The target is a bacterial DUF1667 domain-containing protein.

Target sequence: MSKKVIITCINCPMGCEVELTVENEKIISIEGNRCPAGKEYVKEEYYNPTRILTTTMRVKNGVLPVIPVKSSKPIPKNKLKEAMIKTAEKEIEAPIRINEVLIENIVDTEADIVASRSLDKNL

Starting binder sequence: GSDEEFIAKFKEKVEKALEEDDDDSADKAIEILQEFLEQNKSEKMAEKLTKLFNAFILMKMLRD

Predicted structure:
């Protein structure tokens, strides 16, 4: 049984919505791309989806007890849960600067976990 | 307000923020978390809210 999947191509400003027809977890047709790069982008995204991890880390001695963090680049979707759990297990000391690397190479993705904002130390 | 009522309000607001399919849904949810942590700064409450938050946002990211 086939299904339809729509992926927005982000390779160019056009933002084409590309429709994939999938059968048995395999792409059998692709429609709506305006360039060859768009076709390759949606194939890669479908077979190997990646996302920026957005989450929080616990902070010791900060003006707030958590800080927003994100991955330095998209990581495989199937590693998001493991990455979030590993990030949640760690506590870091304030002060923290925006873009500071807080965890290197999260779950072997070559992505780092970085601070999304600065957080001052508690007085 | 009991701790259960406080947590229930948190859950409701985070779920509402994450129902939107826009680029800033996660940022809105983080703002809600920070507001609630400001209202109750106990370490035990922070742990509970953060665990709940992570479960909700993970489900959102996997669904998208």

All structures and outcomes here are computed rather than measured, and real binding may differ.

## Step 1: L33Y + I57W

The first replacements to be evaluated are L33Y + I57W, and the result is predicted to bind far more loosely than the parent sequence, here the starting binder. L33, in binder helix 2, grazes target T56 and V66, while I57, in helix 3, rests against target M84. With both aromatic rings in place, the complex cannot be modelled reliably. Crowding is plausible, but either replacement could be responsible.

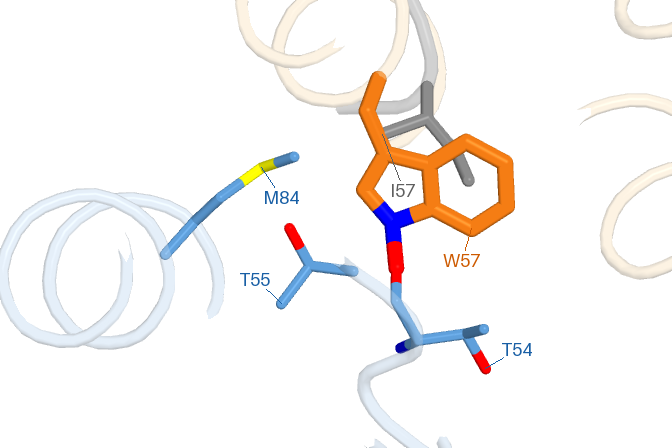
I57W is shown with the old side chain in gray, the new one in orange, and target T54, T55 and M84 in blue. Throughout, dashed lines are the polar contacts of just the one model drawn; the text counts only contacts that most of the models share.

## Step 2: L33R

As a result of L33R, much of the predicted affinity is lost. Leucine's light contact with target T56 and V66 gives way to a complex with no dependable arrangement. The position probably has little room for a long, charged side chain, whether against the target or within the binder's own fold.

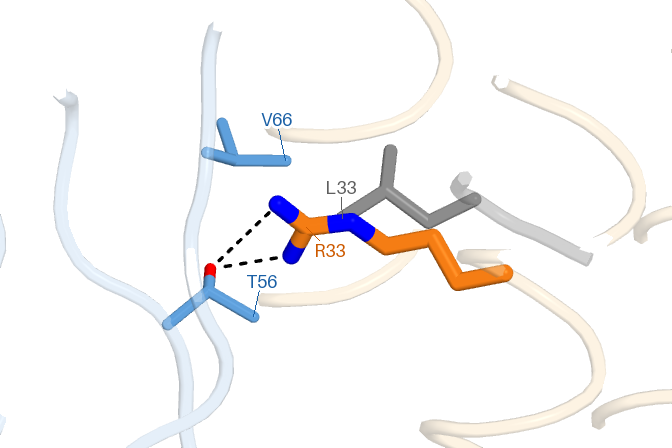
L33R is shown beside target T56 and V66.

## Step 3: Q34M

Against the target, the Q34M form is predicted to perform better than the parent sequence. Glutamine, in helix 2, lies against target L64, whereas methionine reaches target P68 and R117. A flexible, nonpolar side chain likely suits the proline ring and the hydrocarbon stem of the arginine. Q34M joins the parent sequence.

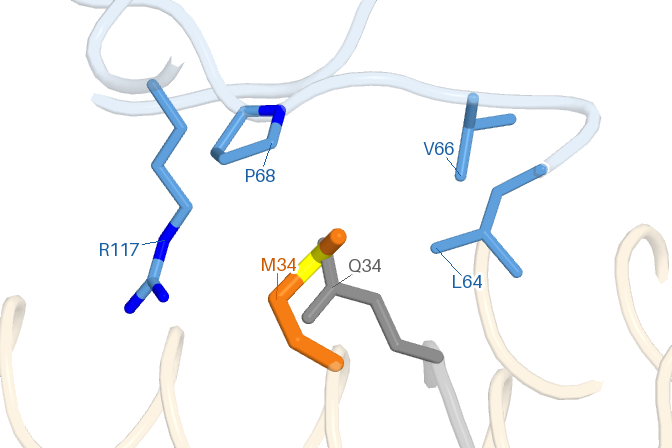
Q34M is shown with target L64, V66, P68 and R117.

## Step 4: F56L

The F56L variant is expected to bind about as well as the parent sequence. Although this position belongs to helix 3, neither side chain makes lasting contact with the target, which may explain why the ring is dispensable. The binder keeps F56.

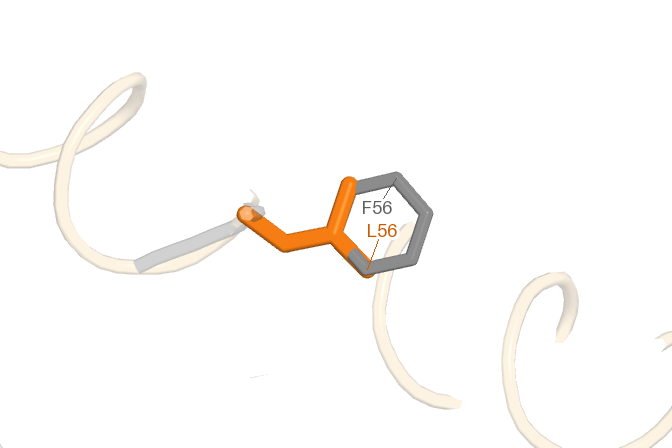
F56L is shown with no target residue close enough to draw.

## Step 5: E31D

Next comes E31D, which gives a binder modelled to be about as tight as the parent sequence. Glutamate, in helix 2, only brushes target R117, while the shorter aspartate forms a salt bridge with it. Binder L37 gains contact with target L64, but binder M34 loses R117, so the changes may offset one another. E31 stays.

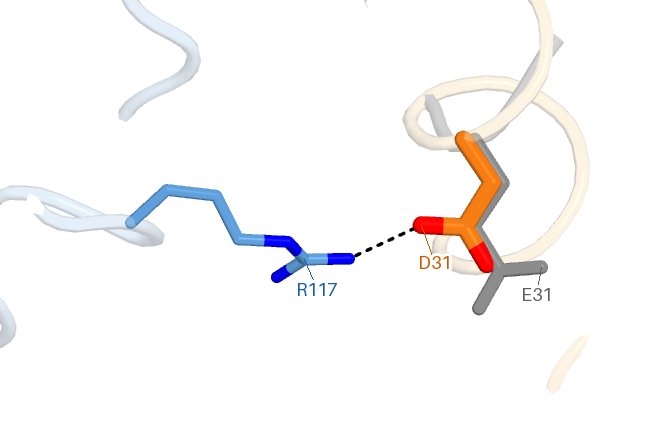
E31D is shown next to target R117.

## Step 6: A26K

With A26K, predicted affinity is gained. Alanine, in helix 2, sits against target T54, which lysine only skims. Binder I30 also loses T54, while binder L37 gains target V66. A small shift of the helix is conceivable, but these contacts do not clearly explain the gain. A26K is carried forward.

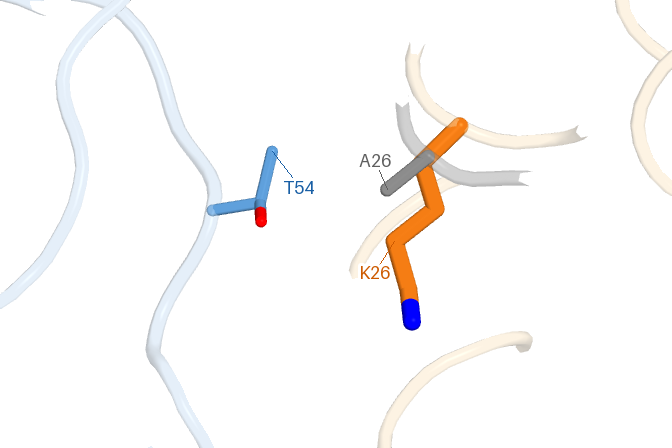
A26K is shown near target T54.

## Step 7: M61Y

The M61Y form is computed to perform worse than the parent sequence. Methionine, in helix 3, nestles among target L53, T54 and L80. Tyrosine keeps L53 and L80, adds target R51, and hydrogen bonds to the target backbone at I52 and T54.

Elsewhere, binder I30, M34 and I57 gain contacts, but I57 leaves target T54, F53 leaves target T56, and N54 loses its hydrogen bond to T56. The rigid ring may earn its new bonds by displacing the middle of the helix. M61 is retained.

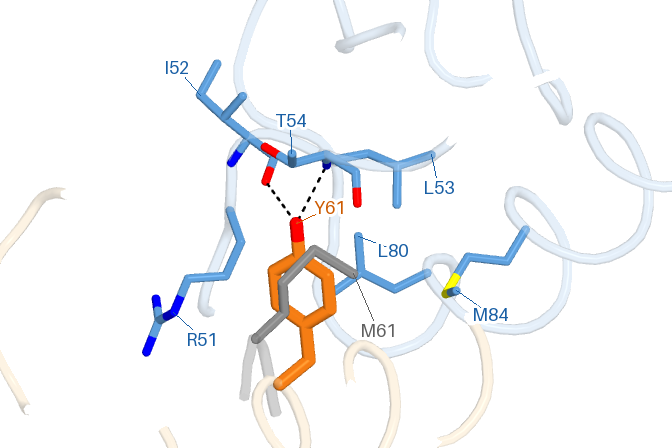
M61Y is shown among target R51, I52, L53, T54, L80 and M84.

## Step 8: E38G

The E38G variant is predicted to bind worse than the parent sequence. Glutamate, in helix 2, lies along target L64, which glycine hardly reaches. Binder L37 also loses target V66, and binder A46 loses target P65. Even a charged side chain can cover a nonpolar neighbor with its methylene groups, and that cover is probably missed. Glycine may also weaken the helix. E38 remains.

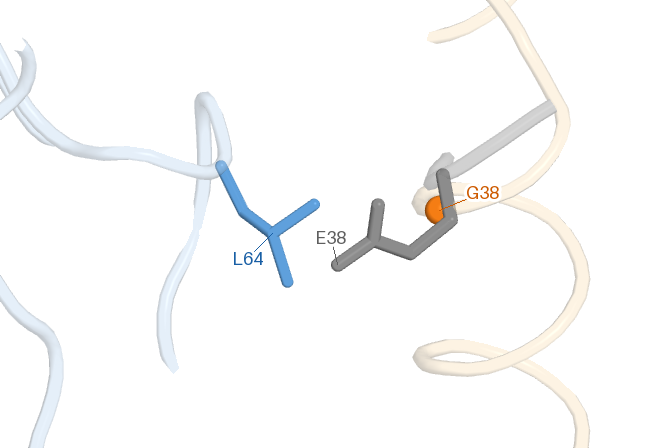
E38G is shown beside target L64.

## Step 9: I7L + T50A

Evaluated together, I7L + T50A give a binder predicted to be tighter than the parent sequence. Position 7, in helix 1, stays clear of the target with either residue. In helix 3, T50 only grazes target T56 and V66, whereas alanine settles against V66.

Binder N54 gains a hydrogen bond to the backbone of target T56, and binder I30 and L37 pick up target T54 and L64, respectively. Removing threonine's branched side chain may let the helix seat better, although neither replacement is tested alone. Both enter the parent sequence.

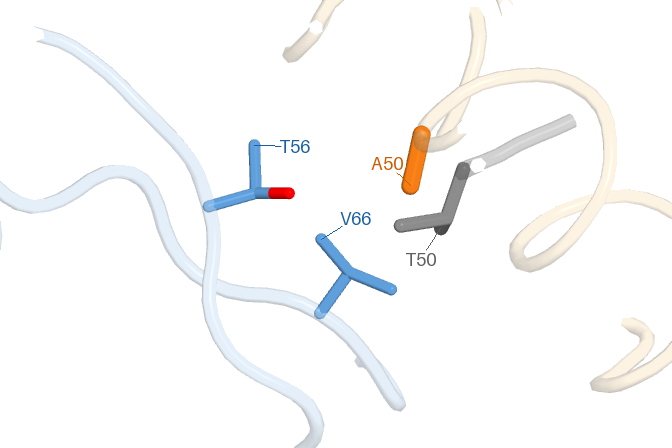
T50A is shown with target T56 and V66.

## Step 10: A50N

As a result of A50N, predicted affinity is neither gained nor lost. Asparagine keeps alanine's contact with target V66 and adds a hydrogen bond to target T56. However, binder N54 loses its bond to the T56 backbone, and binder L37 and K41 lose target L64. The site appears to accept a modest polar group, with gains and losses balancing. A50 stays.

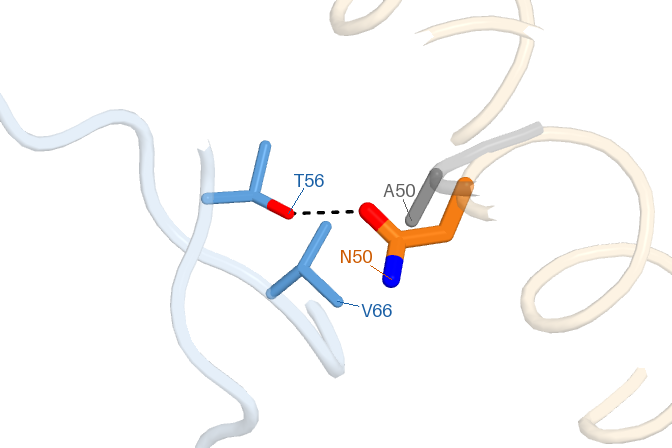
A50N is shown with target T56 and V66.

## Step 11: K41V + F53Y

Against the target, the K41V + F53Y form is expected to perform worse than the parent sequence. K41, in a binder loop, leans on target L64, a contact valine does not maintain. F53, in helix 3, spans target T54 and T56, but tyrosine holds only T56, and binder I30 loses T54 too. The shortened side chain, the added hydroxyl, or both could be at fault. Neither is kept.

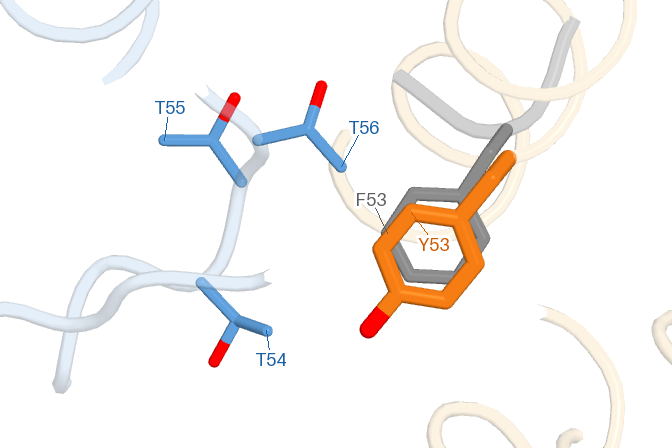
F53Y is shown against target T54, T55 and T56.

## Step 12: I30E

The I30E variant is predicted to bind about as well as the parent sequence. Glutamate, in helix 2, preserves isoleucine's contacts with target T54 and P68 and adds a hydrogen bond to target S116. Binder M34 regains target R117, while binder M61 loses T54. Glutamate's stem can apparently stand in for a nonpolar side chain here. I30 is retained.

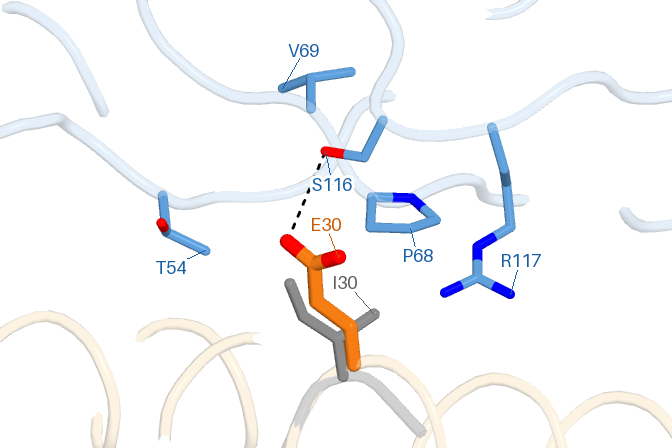
I30E is shown with target T54, P68, V69, S116 and R117.

## Step 13: A8L + I30E

The pair A8L + I30E yields a binder modelled to be about as tight as the parent sequence. Neither residue at position 8, in helix 1, engages the target. E30 again covers target T54 and P68, and binder M34 reaches target R117. The bond to target S116 is absent this time, suggesting that it matters little. The parent sequence is unchanged.

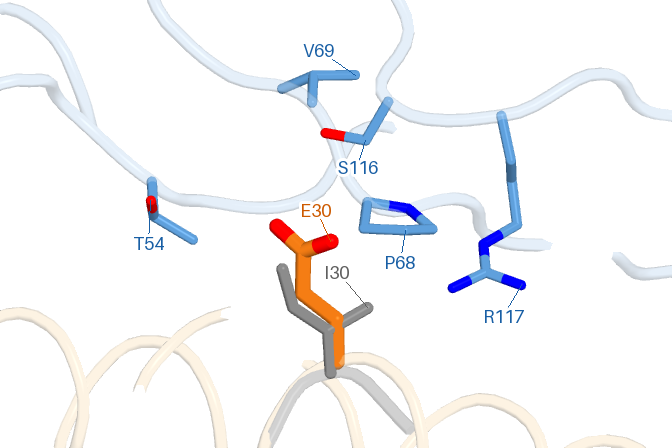
I30E is shown amid target T54, P68, V69, S116 and R117.

## Step 14: A17V + I30E

With A17V + I30E, computed affinity is essentially unchanged. Position 17, in helix 1, stays off the interface. E30 holds target T54 and P68 and bonds to target S116. Binder K26, M34 and F53 gain target T54, R117 and T55, respectively, while binder M61 loses T54. These rearrangements bring no evident advantage, and neither replacement is kept.

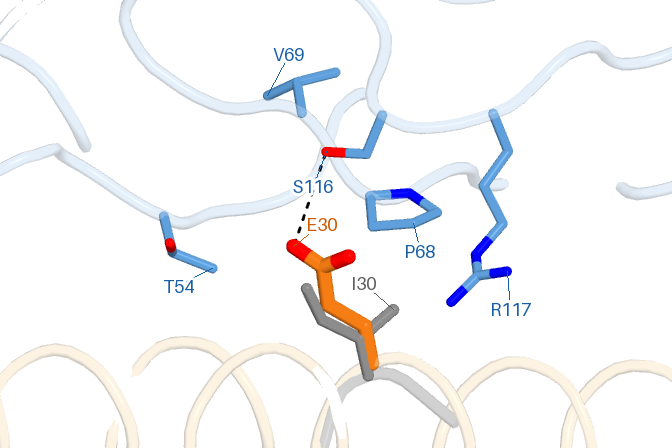
I30E is shown near target T54, P68, V69, S116 and R117.

## Step 15: A46M + L58E

The A46M + L58E form is predicted to perform far worse than the parent sequence. Both positions lie in helix 3. Methionine keeps alanine's contact with target P65, but where L58 fits against target L80, K81 and M84, glutamate retains only M84. Binder M61 gains M84, while binder N54 loses it and binder E38 and K41 lose target L64.

Placing a charge on this largely nonpolar patch is a likely cause, though the added bulk at position 46 could also contribute. Both replacements are dropped.

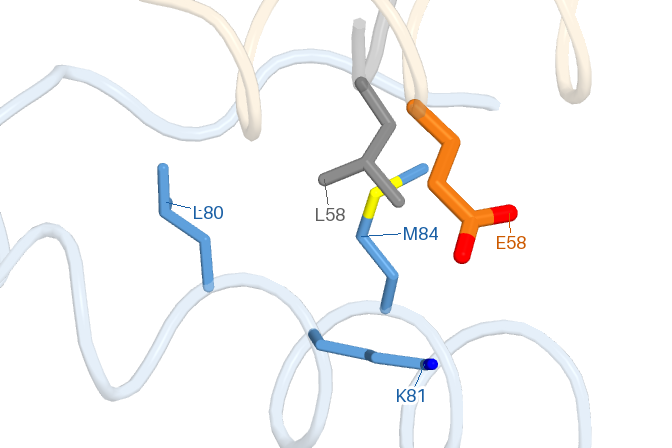
L58E is shown facing target L80, K81 and M84.

## Step 16: K26V

The K26V variant is expected to bind about as well as the parent sequence. Lysine skims target I52 and T54, whereas valine sits against T54, which binder M61 then loses. Since valine serves equally well, the predicted gain in step 6 probably does not depend on positive charge. K26 stays.

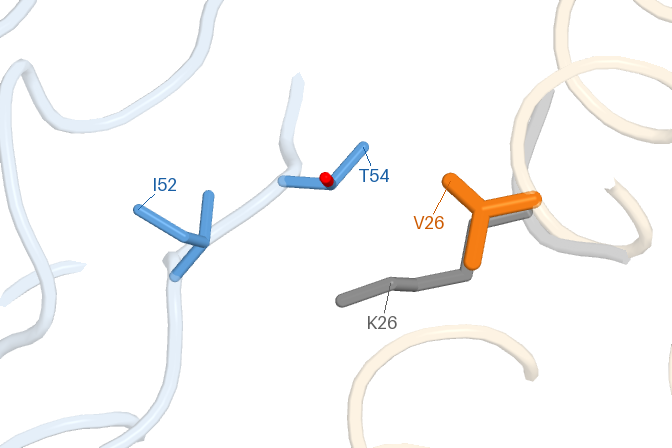
K26V is shown with target I52 and T54.

## Step 17: E38D + D64N

Next is E38D + D64N, which gives a binder predicted to be looser than the parent sequence. Aspartate, like glycine before it, scarcely reaches the target L64 that glutamate covers. At the binder's C-terminus, N64 preserves the backbone hydrogen bond from D64 to target R51. Lost reach at position 38 would agree with step 8, but removing a negative charge near R51 may matter too. Neither is adopted.

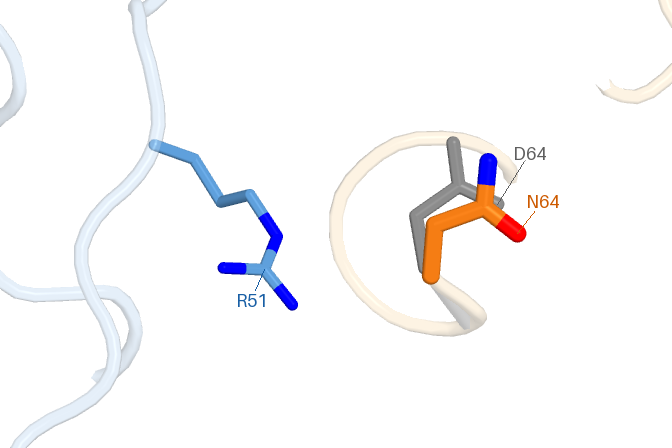
D64N is shown beside target R51.

## Step 18: E43K + I57L

As a result of E43K + I57L, predicted affinity stays about level. In helix 3, E43 rests on target P65, while lysine only brushes P65 and target E91. Leucine preserves the contact of I57 with target T54. Binder F53 gains target T55, and binder M61 loses T54. The similar size of leucine and isoleucine probably makes that exchange easy to accommodate. Neither replacement is carried forward.

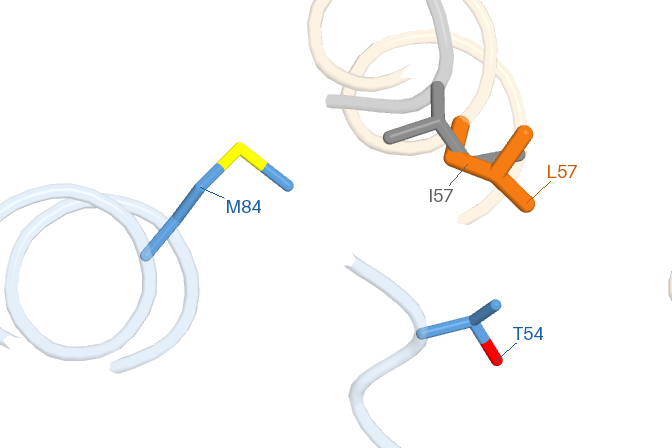
I57L is shown with target T54 and M84.

## Step 19: E5A

Against the target, the E5A form is predicted to perform on a par with the parent sequence. Neither glutamate nor alanine at this helix 1 position has a persistent target contact, so the charge appears unimportant to the interface. E5 remains.

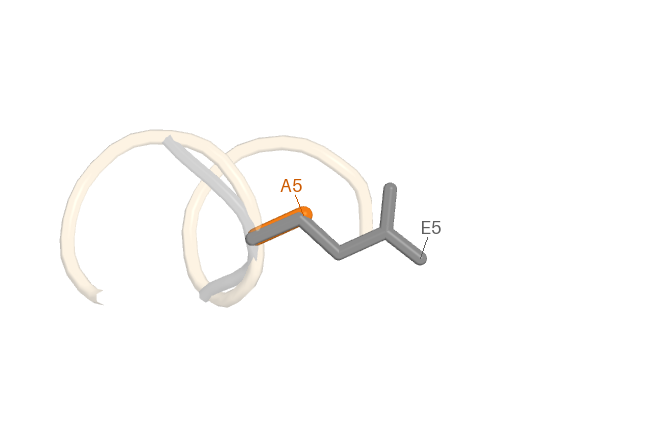
E5A is shown with no target residue near enough to draw.

## The final design

The best design overall is the one from step 9, carrying I7L + A26K + Q34M + T50A. It is predicted to bind far better than the starting binder, and its interface is modelled with confidence.

Final binder sequence: GSDEEFLAKFKEKVEKALEEDDDDSKDKAIEILMEFLEQNKSEKMAEKLAKLFNAFILMKMLRD

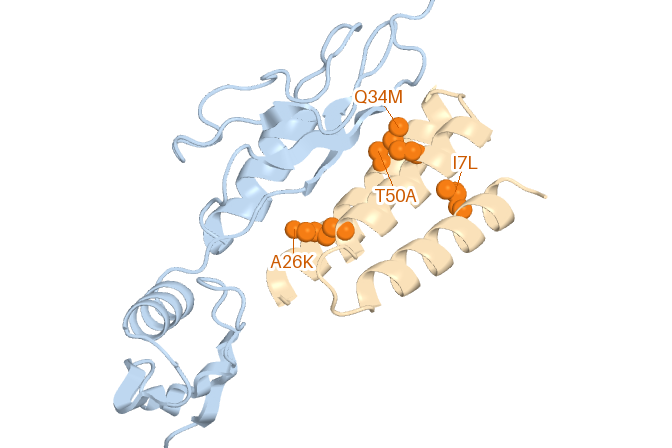
The whole final complex is shown with the target in pale blue, the binder in pale orange, and side chains that differ from the start as orange spheres.

## What this target wants

The predictions favor a largely nonpolar interface carried by binder helices 2 and 3. Along target L64 to P68, they favor methionine at binder position 34, leucine at 37, and side chains long enough to reach L64 at 38 and possibly 41. Position 50, facing target V66, accepts alanine or asparagine. Position 30 takes isoleucine or glutamate, and 26 does better with lysine or valine than with alanine.

Along target L53 to T56, the favored design has phenylalanine at binder position 53, a hydrogen-bonding asparagine at 54, isoleucine or leucine at 57, and flexible methionine at 61. Binder L58 covers target L80, K81 and M84, while binder L62 and D64 add backbone hydrogen bonds to target K77 and R51, respectively.

The predictions disfavor arginine at binder position 33, tyrosine at 61 and glycine at 38. Evidence from paired replacements also cautions against large aromatics at 33 and 57, a charge at 58, and the combinations K41V + F53Y and E38D + D64N. Extra hydrogen bonds and salt bridges bring no predicted benefit in these steps when existing contacts are given up in exchange.